User: The target is a phosphotyrosine protein phosphatase I domain-containing protein, with this sequence: MLKNKKVLFVCVHNAGRSQMAEAFFNKLAAGKATAFSAGMSAASSINPKVMKVMQEIGIDLSQQKPKPLTPELVEKADLVVSMGCGMENICPAAFVETEDWDLEDPSEKPQEKVREIRDQIKARVTELWNRVQN

The starting design is a 63-residue minibinder: NLLSHFSRPFRRRLLEVAVAFIQDRAKIIEARNRGASADEVDRLFREAEEKLRRDLDKAVAAQ

Predicted complex (target, then binder):
């Protein structure tokens, strides 16, 4: 029950918020649970400022690629977390447990703002991991 | 899960319809952000909503 929980993080592009959340969750969970991520309209590459702010704290996203949301990913998930993309208005809750984190889009923001968003996501993911382990 | 009493194929079909609509809406919002006119955006939303309705009707009829 507590083992092997699967969490899907979704944002618009899968180039910032959801990529950071996936990385933080998987680091904390250390194999006891797994996160994936996807975008409602996936970008071609990771946001360079997001890549940089994650590297500052020792997390390398260079091998990650944005990917589209699919029915398969939703079906695999025990929980879906949407990250400021309006997904909650379309009824994923009818298929799977859903949370919405109202987080700012880091696109075209100054580096310091992207760092603040990173830290907000880290805090939210830490709180989520504490809930999932119980 | 509100859908747990439906068959697995029907639940999967409904999920496919929902994901397609999510993706359609995201692309329309991006078109607006790239400068598409209000009239074009409105037309695209109407088309996406009509497609959603047709897809749902088809899924229900197949049950």
């Amino acid at each position: 029950m507590l083992k092997n929980k699967k969490v899907l993080f979704v944002c618009v592009h899968n180039a910032g918020r959801s990529q950071m959340a996936e990385a933080f969750f998987n680091k904390l969970a250390a194999g006891k649970a797994t996160a994936f991520s996807a975008g409602m309209s996936a970008a071609s590459s990771i946001n360079p400022k997001v890549m940089k702010v994650m590297q500052e704290i020792g997390i390398d996203l260079s091998q990650q690629k944005p990917k589209p949301l699919t029915p398969e990913l939703v079906e695999k998930a025990d929980l879906v977390v949407s990250m400021g993309c309006g997904m909650e208005n379309i009824c994923p809750a009818a298929f799977v447990e859903t949370e919405d984190w109202d987080l700012e889009d880091p696109s075209e923001k100054p580096q310091e703002k992207v760092r603040e968003i990173r830290d907000q996501i880290k805090a939210r993911v830490t709180e989520l991991w504490n809930r999932v382990q119980n | 899960n509100l859908l747990s009493h439906f068959s697995r194929p029907f639940r999967r079909r409904l999920l496919e319809v929902a994901v397609a609509f999510i993706q359609d809406r995201a692309k329309i919002i991006e078109a607006r952000n790239r400068g598409a006119s209000a009239d074009e955006v409105d037309r695209l939303f109407r088309e996406a909503e009509e497609k959603l309705r047709r897809d749902l009707d088809k899924a229900v009829a197949a049950q």

Where does it sit on the target?

Reply: The binder's first helix lies along a site that includes target residues L69, T70, P71, E72, V74 and E75. Target A94 and F95 are toward one end, near the binder's opening loop, and target H13, M40 and S41 are toward the other. All structures and outcomes here come from a prediction model, not from measurement. Each design is compared with the reference, the best design so far, which at first is the starting sequence.

User: What happens with R to N at position 12?

Reply: Predicted affinity falls sharply. Binder R12, in the first helix, forms salt bridges with target E72 and E75 and rests against P71. With asparagine, the model cannot place the binder with confidence. A short, neutral side chain presumably lacks both the reach and the charge to engage those glutamates.

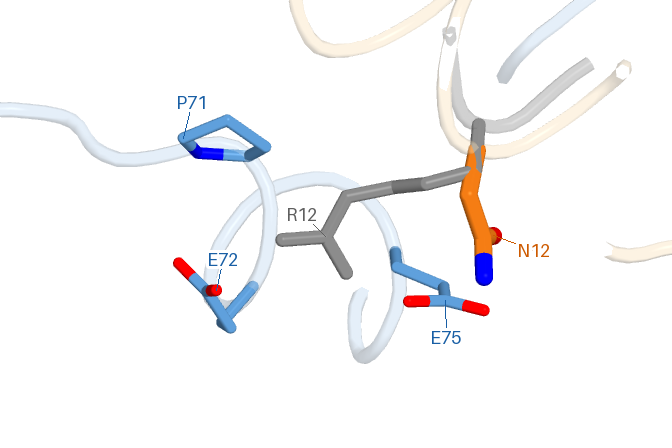
R to N at position 12 beside target P71, E72 and E75, with the old side chain in gray, the new one in orange and target residues in blue. In every panel, a dashed line is a polar contact in that particular model; the description keeps to bonds found in a majority of the models.

User: And L to V at position 15?

Reply: The calculation strongly disfavors it. Binder L15 nestles among target P71, V74, E75 and F95, while valine reaches only P71 and V74. Other contacts rearrange too, and binder E30 loses its hydrogen bond to target H13. Valine is probably too short to fill this largely nonpolar hollow.

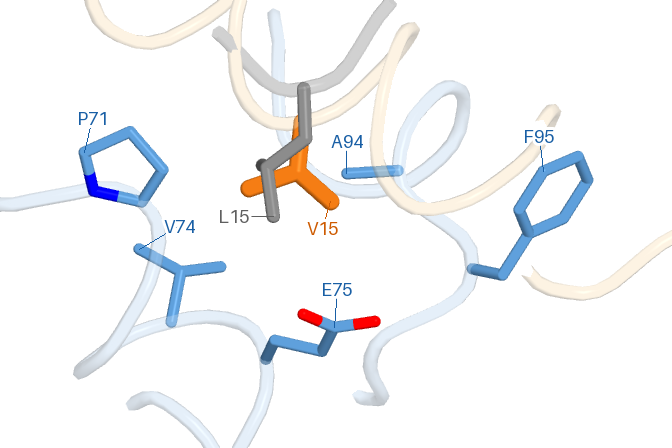
L to V at position 15, with target P71, V74, E75, A94 and F95.

User: How does I to V at position 22 fare?

Reply: It is about level by the score. Binder I22 touches target M40, L69, M87 and I90, and valine keeps only M40 and I90. The same loss of one carbon costs little here, which suggests a less exacting fit than at position 15.

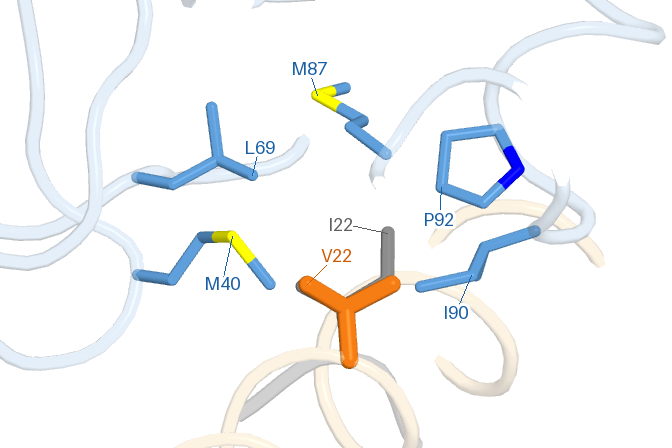
I to V at position 22, with target M40, L69, M87 and I90.

User: What about I to M at position 22?

Reply: Predicted affinity is essentially unchanged. Methionine stays against target M40 but trades isoleucine's other partners for C91 and P92. This patch seems to accommodate nonpolar side chains of several shapes. The reference keeps I22.

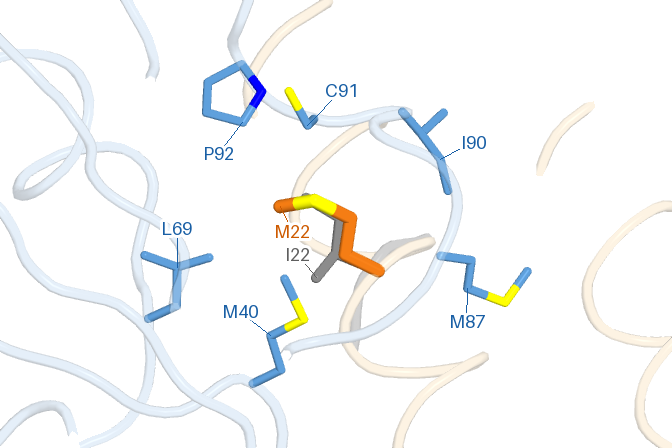
I to M at position 22, with target M40, L69, M87, I90, C91 and P92.

User: What does K to R at position 27 do?

Reply: The calculation has no real preference. Binder K27 only grazes target S41, and arginine makes no lasting contact. The charge is preserved and there is little interaction to lose, so a neutral result is reasonable. Lysine stays.

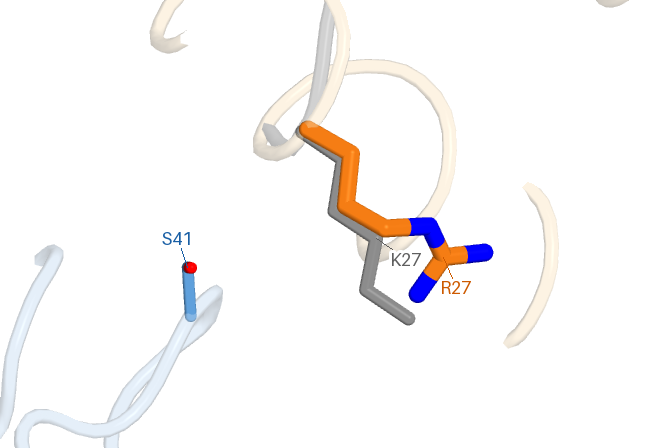
K to R at position 27, with target S41.

User: How about Q to N at position 23?

Reply: The modelled interface improves. Binder Q23 hydrogen-bonds to the backbone of target L69. Asparagine, one carbon shorter, keeps that bond and also settles against target M40. The more compact amide may simply fit the gap better, although binder R12 stops packing against P71 and E72, and binder I22 leaves L69. This design becomes the reference, carrying N23 forward.

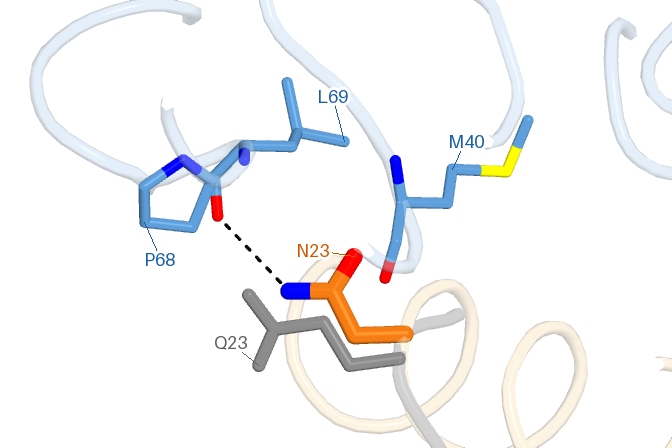
Q to N at position 23, with target M40, P68 and L69.

User: What comes of L to M at position 15?

Reply: It is inferior by the score. Methionine touches the same target residues as leucine, P71, V74, E75 and F95, so the contacts alone do not explain the drop. Possibly leucine's branched end fills the space more snugly than a flexible, unbranched chain.

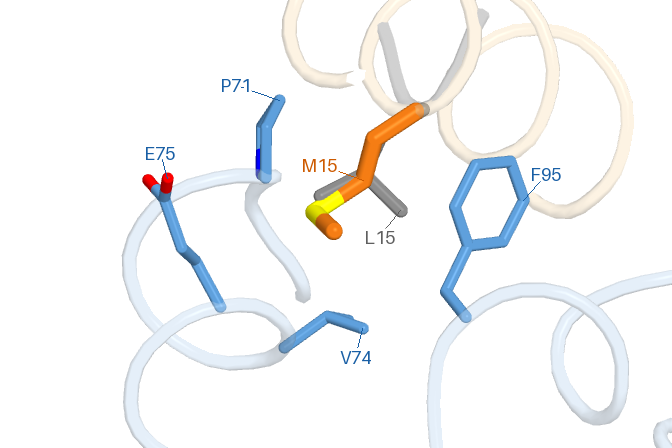
L to M at position 15, with target P71, V74, E75 and F95.

User: And R to K at position 12?

Reply: Predicted affinity falls. Arginine's salt bridges to target E72 and E75 give way to a faint contact between lysine and E75. Positive charge alone appears insufficient: arginine's broad guanidinium group can address two carboxylates more readily than lysine's single amino group.

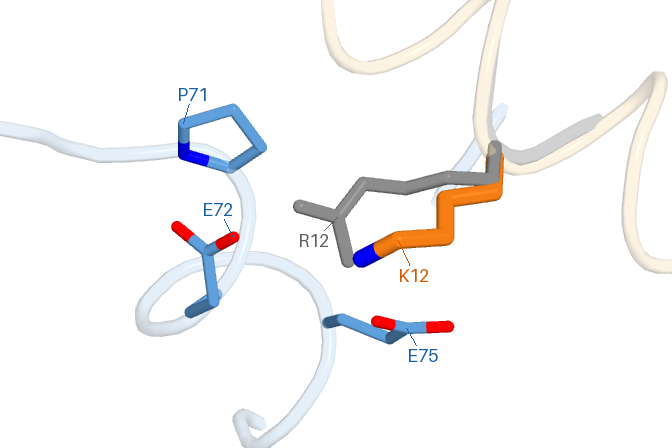
R to K at position 12, with target P71, E72 and E75.

User: What about R to N at position 11?

Reply: The calculation disfavors it. Both side chains merely brush target F95, and elsewhere binder R25 gains a contact with target I90, neither of which accounts for the decline. Asparagine is a poorer helix former than arginine, and the change removes a positive charge near the target's glutamates, but these are only possible causes.

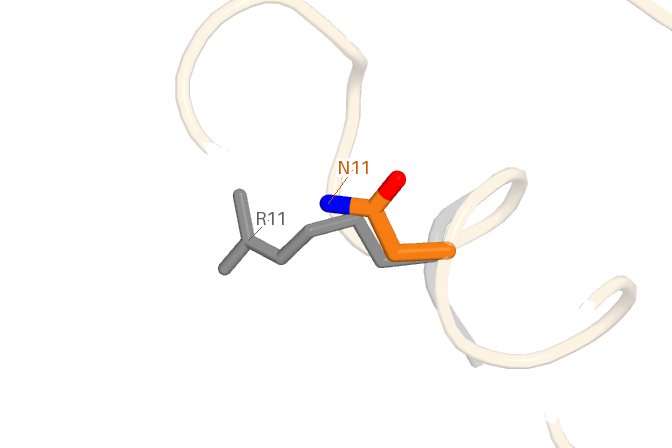
R to N at position 11, with no target residue close enough to be drawn.

User: How does V to D at position 19 turn out?

Reply: The modelled interface deteriorates severely. Binder V19 sits against target L69, T70 and P71, in the middle of the site, and with aspartate no reliable placement emerges. Burying a carboxylate there would likely strip away its water without supplying a compensating charge.

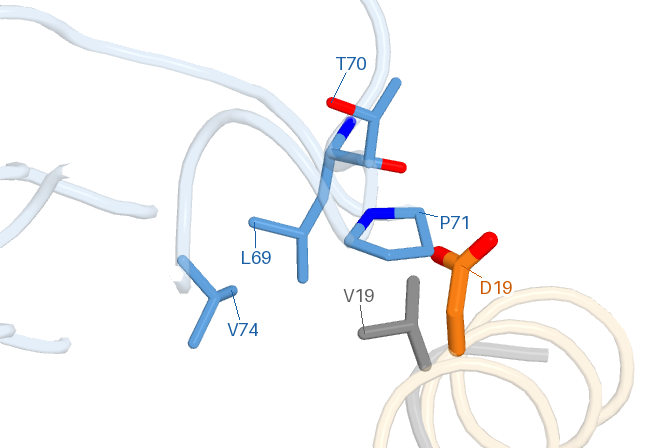
V to D at position 19, laid onto the earlier design's pose, with target L69, T70, P71 and V74.

User: And V to Q at position 19?

Reply: This design is far inferior by the score. Glutamine hydrogen-bonds to the backbone of target L69, but valine's packing against L69, T70 and P71 is gone and the binder docks differently. Since a neutral amide also does badly, the spot seems to call for a compact nonpolar group.

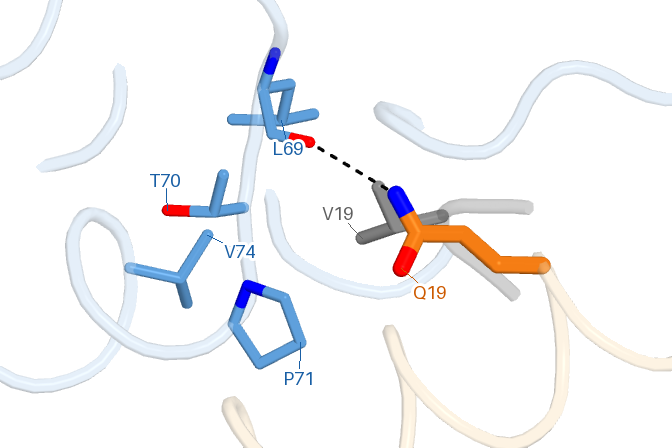
V to Q at position 19, with target L69, T70, P71 and V74.

User: What does A to K at position 18 do?

Reply: Predicted affinity drops. In the reference, binder A18 fits against target C91 and F95, whereas lysine makes only glancing contact with C91 and A94. A methyl group probably suits this close, nonpolar approach better than a long, charged chain.

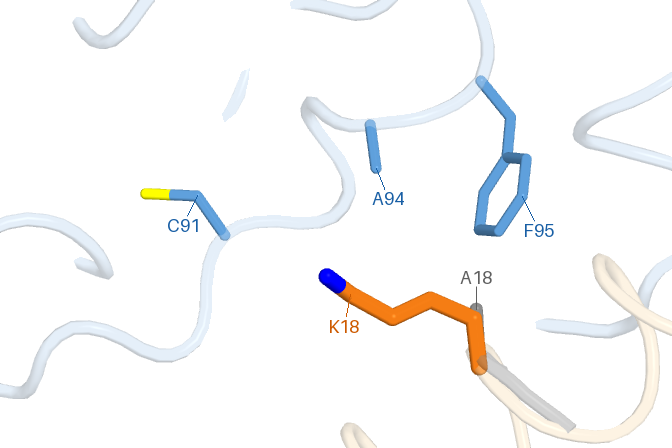
A to K at position 18, with target C91, A94 and F95.

User: What about E to D at position 30?

Reply: The calculation favors it. Binder E30 hydrogen-bonds to target H13 and S41 and also leans on H13. Aspartate gives up that packing but keeps both bonds, and binder K27 now rests against S41. The shorter side chain may hold the same bonds with less flexibility to lose. This design, with N23 and D30, is the new reference.

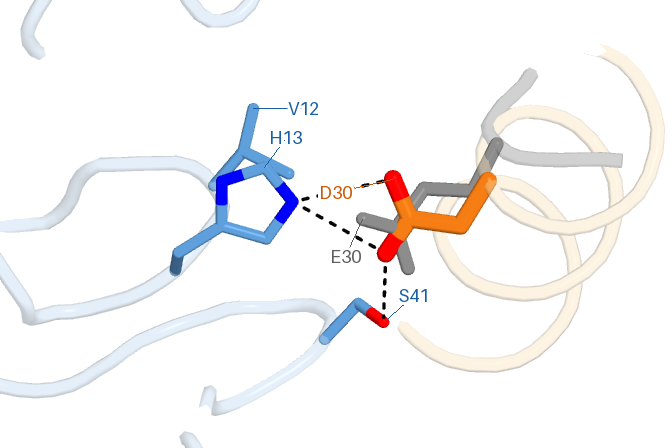
E to D at position 30, with target V12, H13 and S41.

User: How does L to F at position 52 fare?

Reply: The modelled interface is neither better nor worse to any real extent. Position 52 is in the binder's second helix, and neither leucine nor phenylalanine keeps in touch with the target, so the ring has little obvious way to contribute. L52 is retained.

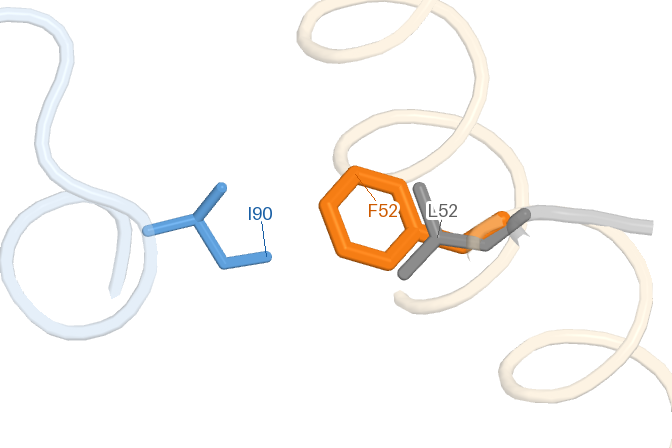
L to F at position 52, with target I90.

User: And L to D at position 14?

Reply: Predicted affinity falls steeply. Binder L14 lies against the ring of target F95, and aspartate has no stable target contact. Binder F10 picks up F95, but binder A18 loses it and binder L3 leaves target A94. A charge here seems to unsettle the whole nonpolar cluster around that ring.

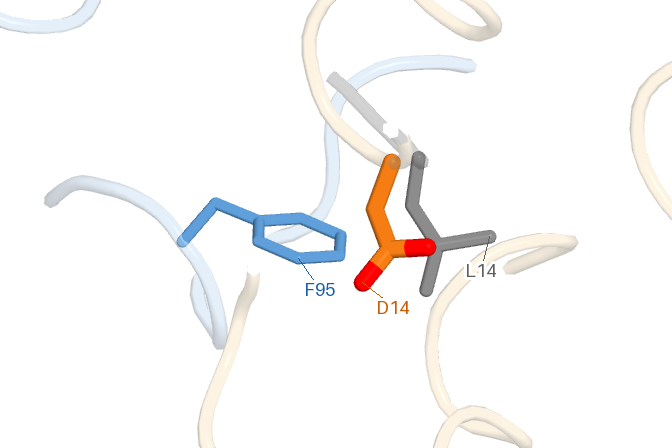
L to D at position 14, with target F95.

User: What does V to Q at position 19 do now that the reference has D30?

Reply: It is again strongly disfavored by the calculation. Glutamine exchanges valine's packing for a hydrogen bond to the target L69 backbone, and the binder shifts. Binder R8 gains a salt bridge to target D78 and binder R11 bonds to the target A77 backbone, while binder L3 loses A94 and F95 and binder L15 loses E75. The new polar links apparently cannot make up for the lost fit.

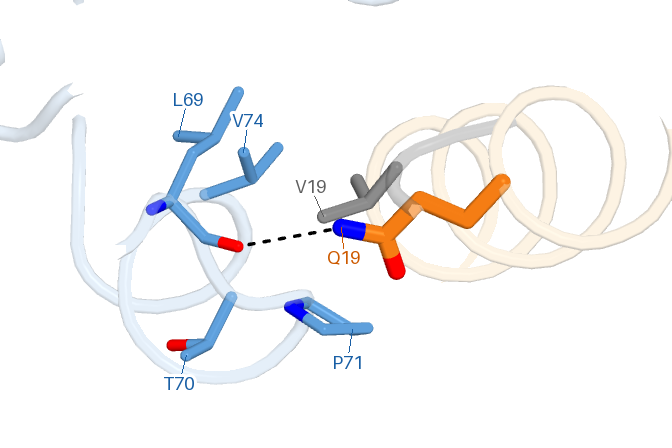
V to Q at position 19, with target L69, T70, P71 and V74.

User: What about D to S at position 30?

Reply: The modelled interface deteriorates. Aspartate's hydrogen bonds to target H13 and S41 disappear, serine only skims V12 and H13, and binder K27 loses its contact with S41. A small hydroxyl seems unable to stand in for the carboxylate's two oxygens.

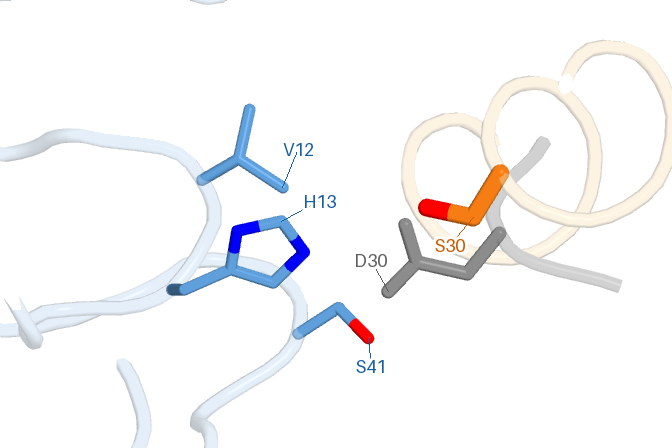
D to S at position 30, with target V12, H13 and S41.

User: How does L to E at position 15 turn out?

Reply: By the score it is greatly inferior. Leucine's seat among target P71, V74, E75 and F95 is replaced by no dependable binding arrangement at all. Glutamate would put a charge into a mostly nonpolar hollow, next to the like charge of E75, and both effects probably count against it.

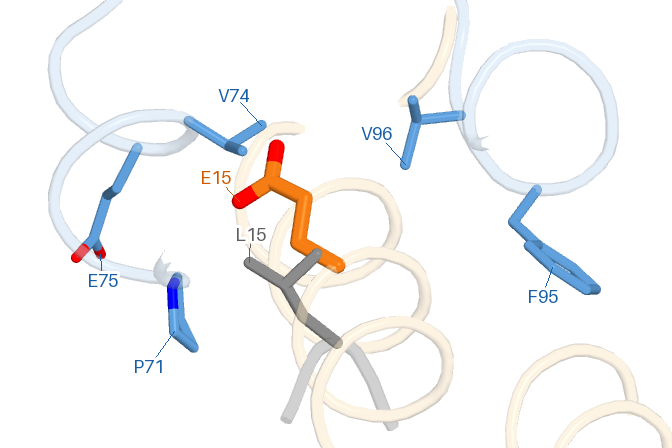
L to E at position 15, with target P71, V74, E75, F95 and V96.

User: And D to L at position 30?

Reply: Predicted affinity declines. Leucine does press against target V12 and H13, but it cannot make aspartate's hydrogen bonds to H13 and S41, and the contact between binder K27 and S41 goes too. Together with serine, this suggests that the hydrogen bonds matter more here than filling the space.

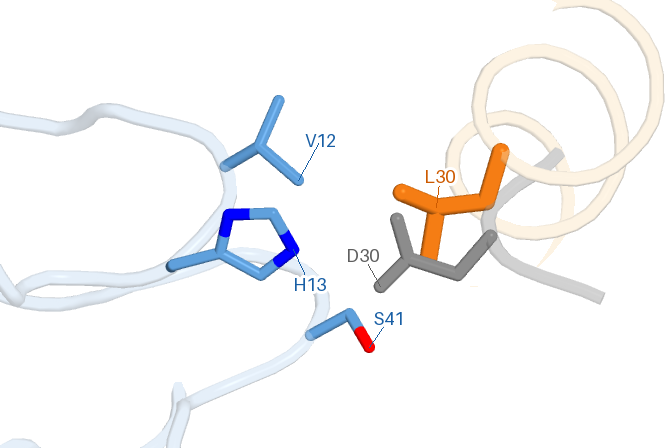
D to L at position 30, with target V12, H13 and S41.

User: Which design is best overall?

Reply: The one combining Q to N at position 23 with E to D at position 30. It is far superior to the start by the score, and its interface is predicted with confidence. Its sequence is: NLLSHFSRPFRRRLLEVAVAFINDRAKIIDARNRGASADEVDRLFREAEEKLRRDLDKAVAAQ

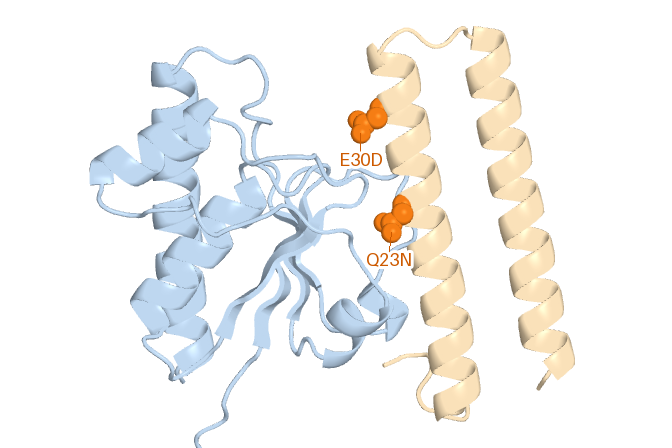
The whole final complex, with the target in pale blue, the binder in pale orange and the side chains that differ from the start, N23 and D30, as orange spheres.

User: What does this target want from a binder?

Reply: The predictions favor a helix with a closely fitted nonpolar face and specific polar contacts on either side. That face uses leucine at binder position 14 against target F95, leucine at 15 among P71, V74, E75 and F95, a small alanine at 18, and valine at 19 against L69, T70 and P71.

On one side, arginine at 12 is preferred for pairing with target E72 and E75. On the other, short polar side chains do best: asparagine at 23 for the target L69 backbone and M40, and aspartate at 30 for target H13 and S41. Position 22 tolerates isoleucine, valine or methionine, and the conservative changes at 27 and 52 make little difference.

The calculations argue against acidic residues at 14, 15 or 19, lysine at 18, glutamine at 19, and even valine or methionine at 15. They also disfavor replacing arginine at 12 with lysine or asparagine, putting asparagine at 11, and giving up the carboxylate at 30.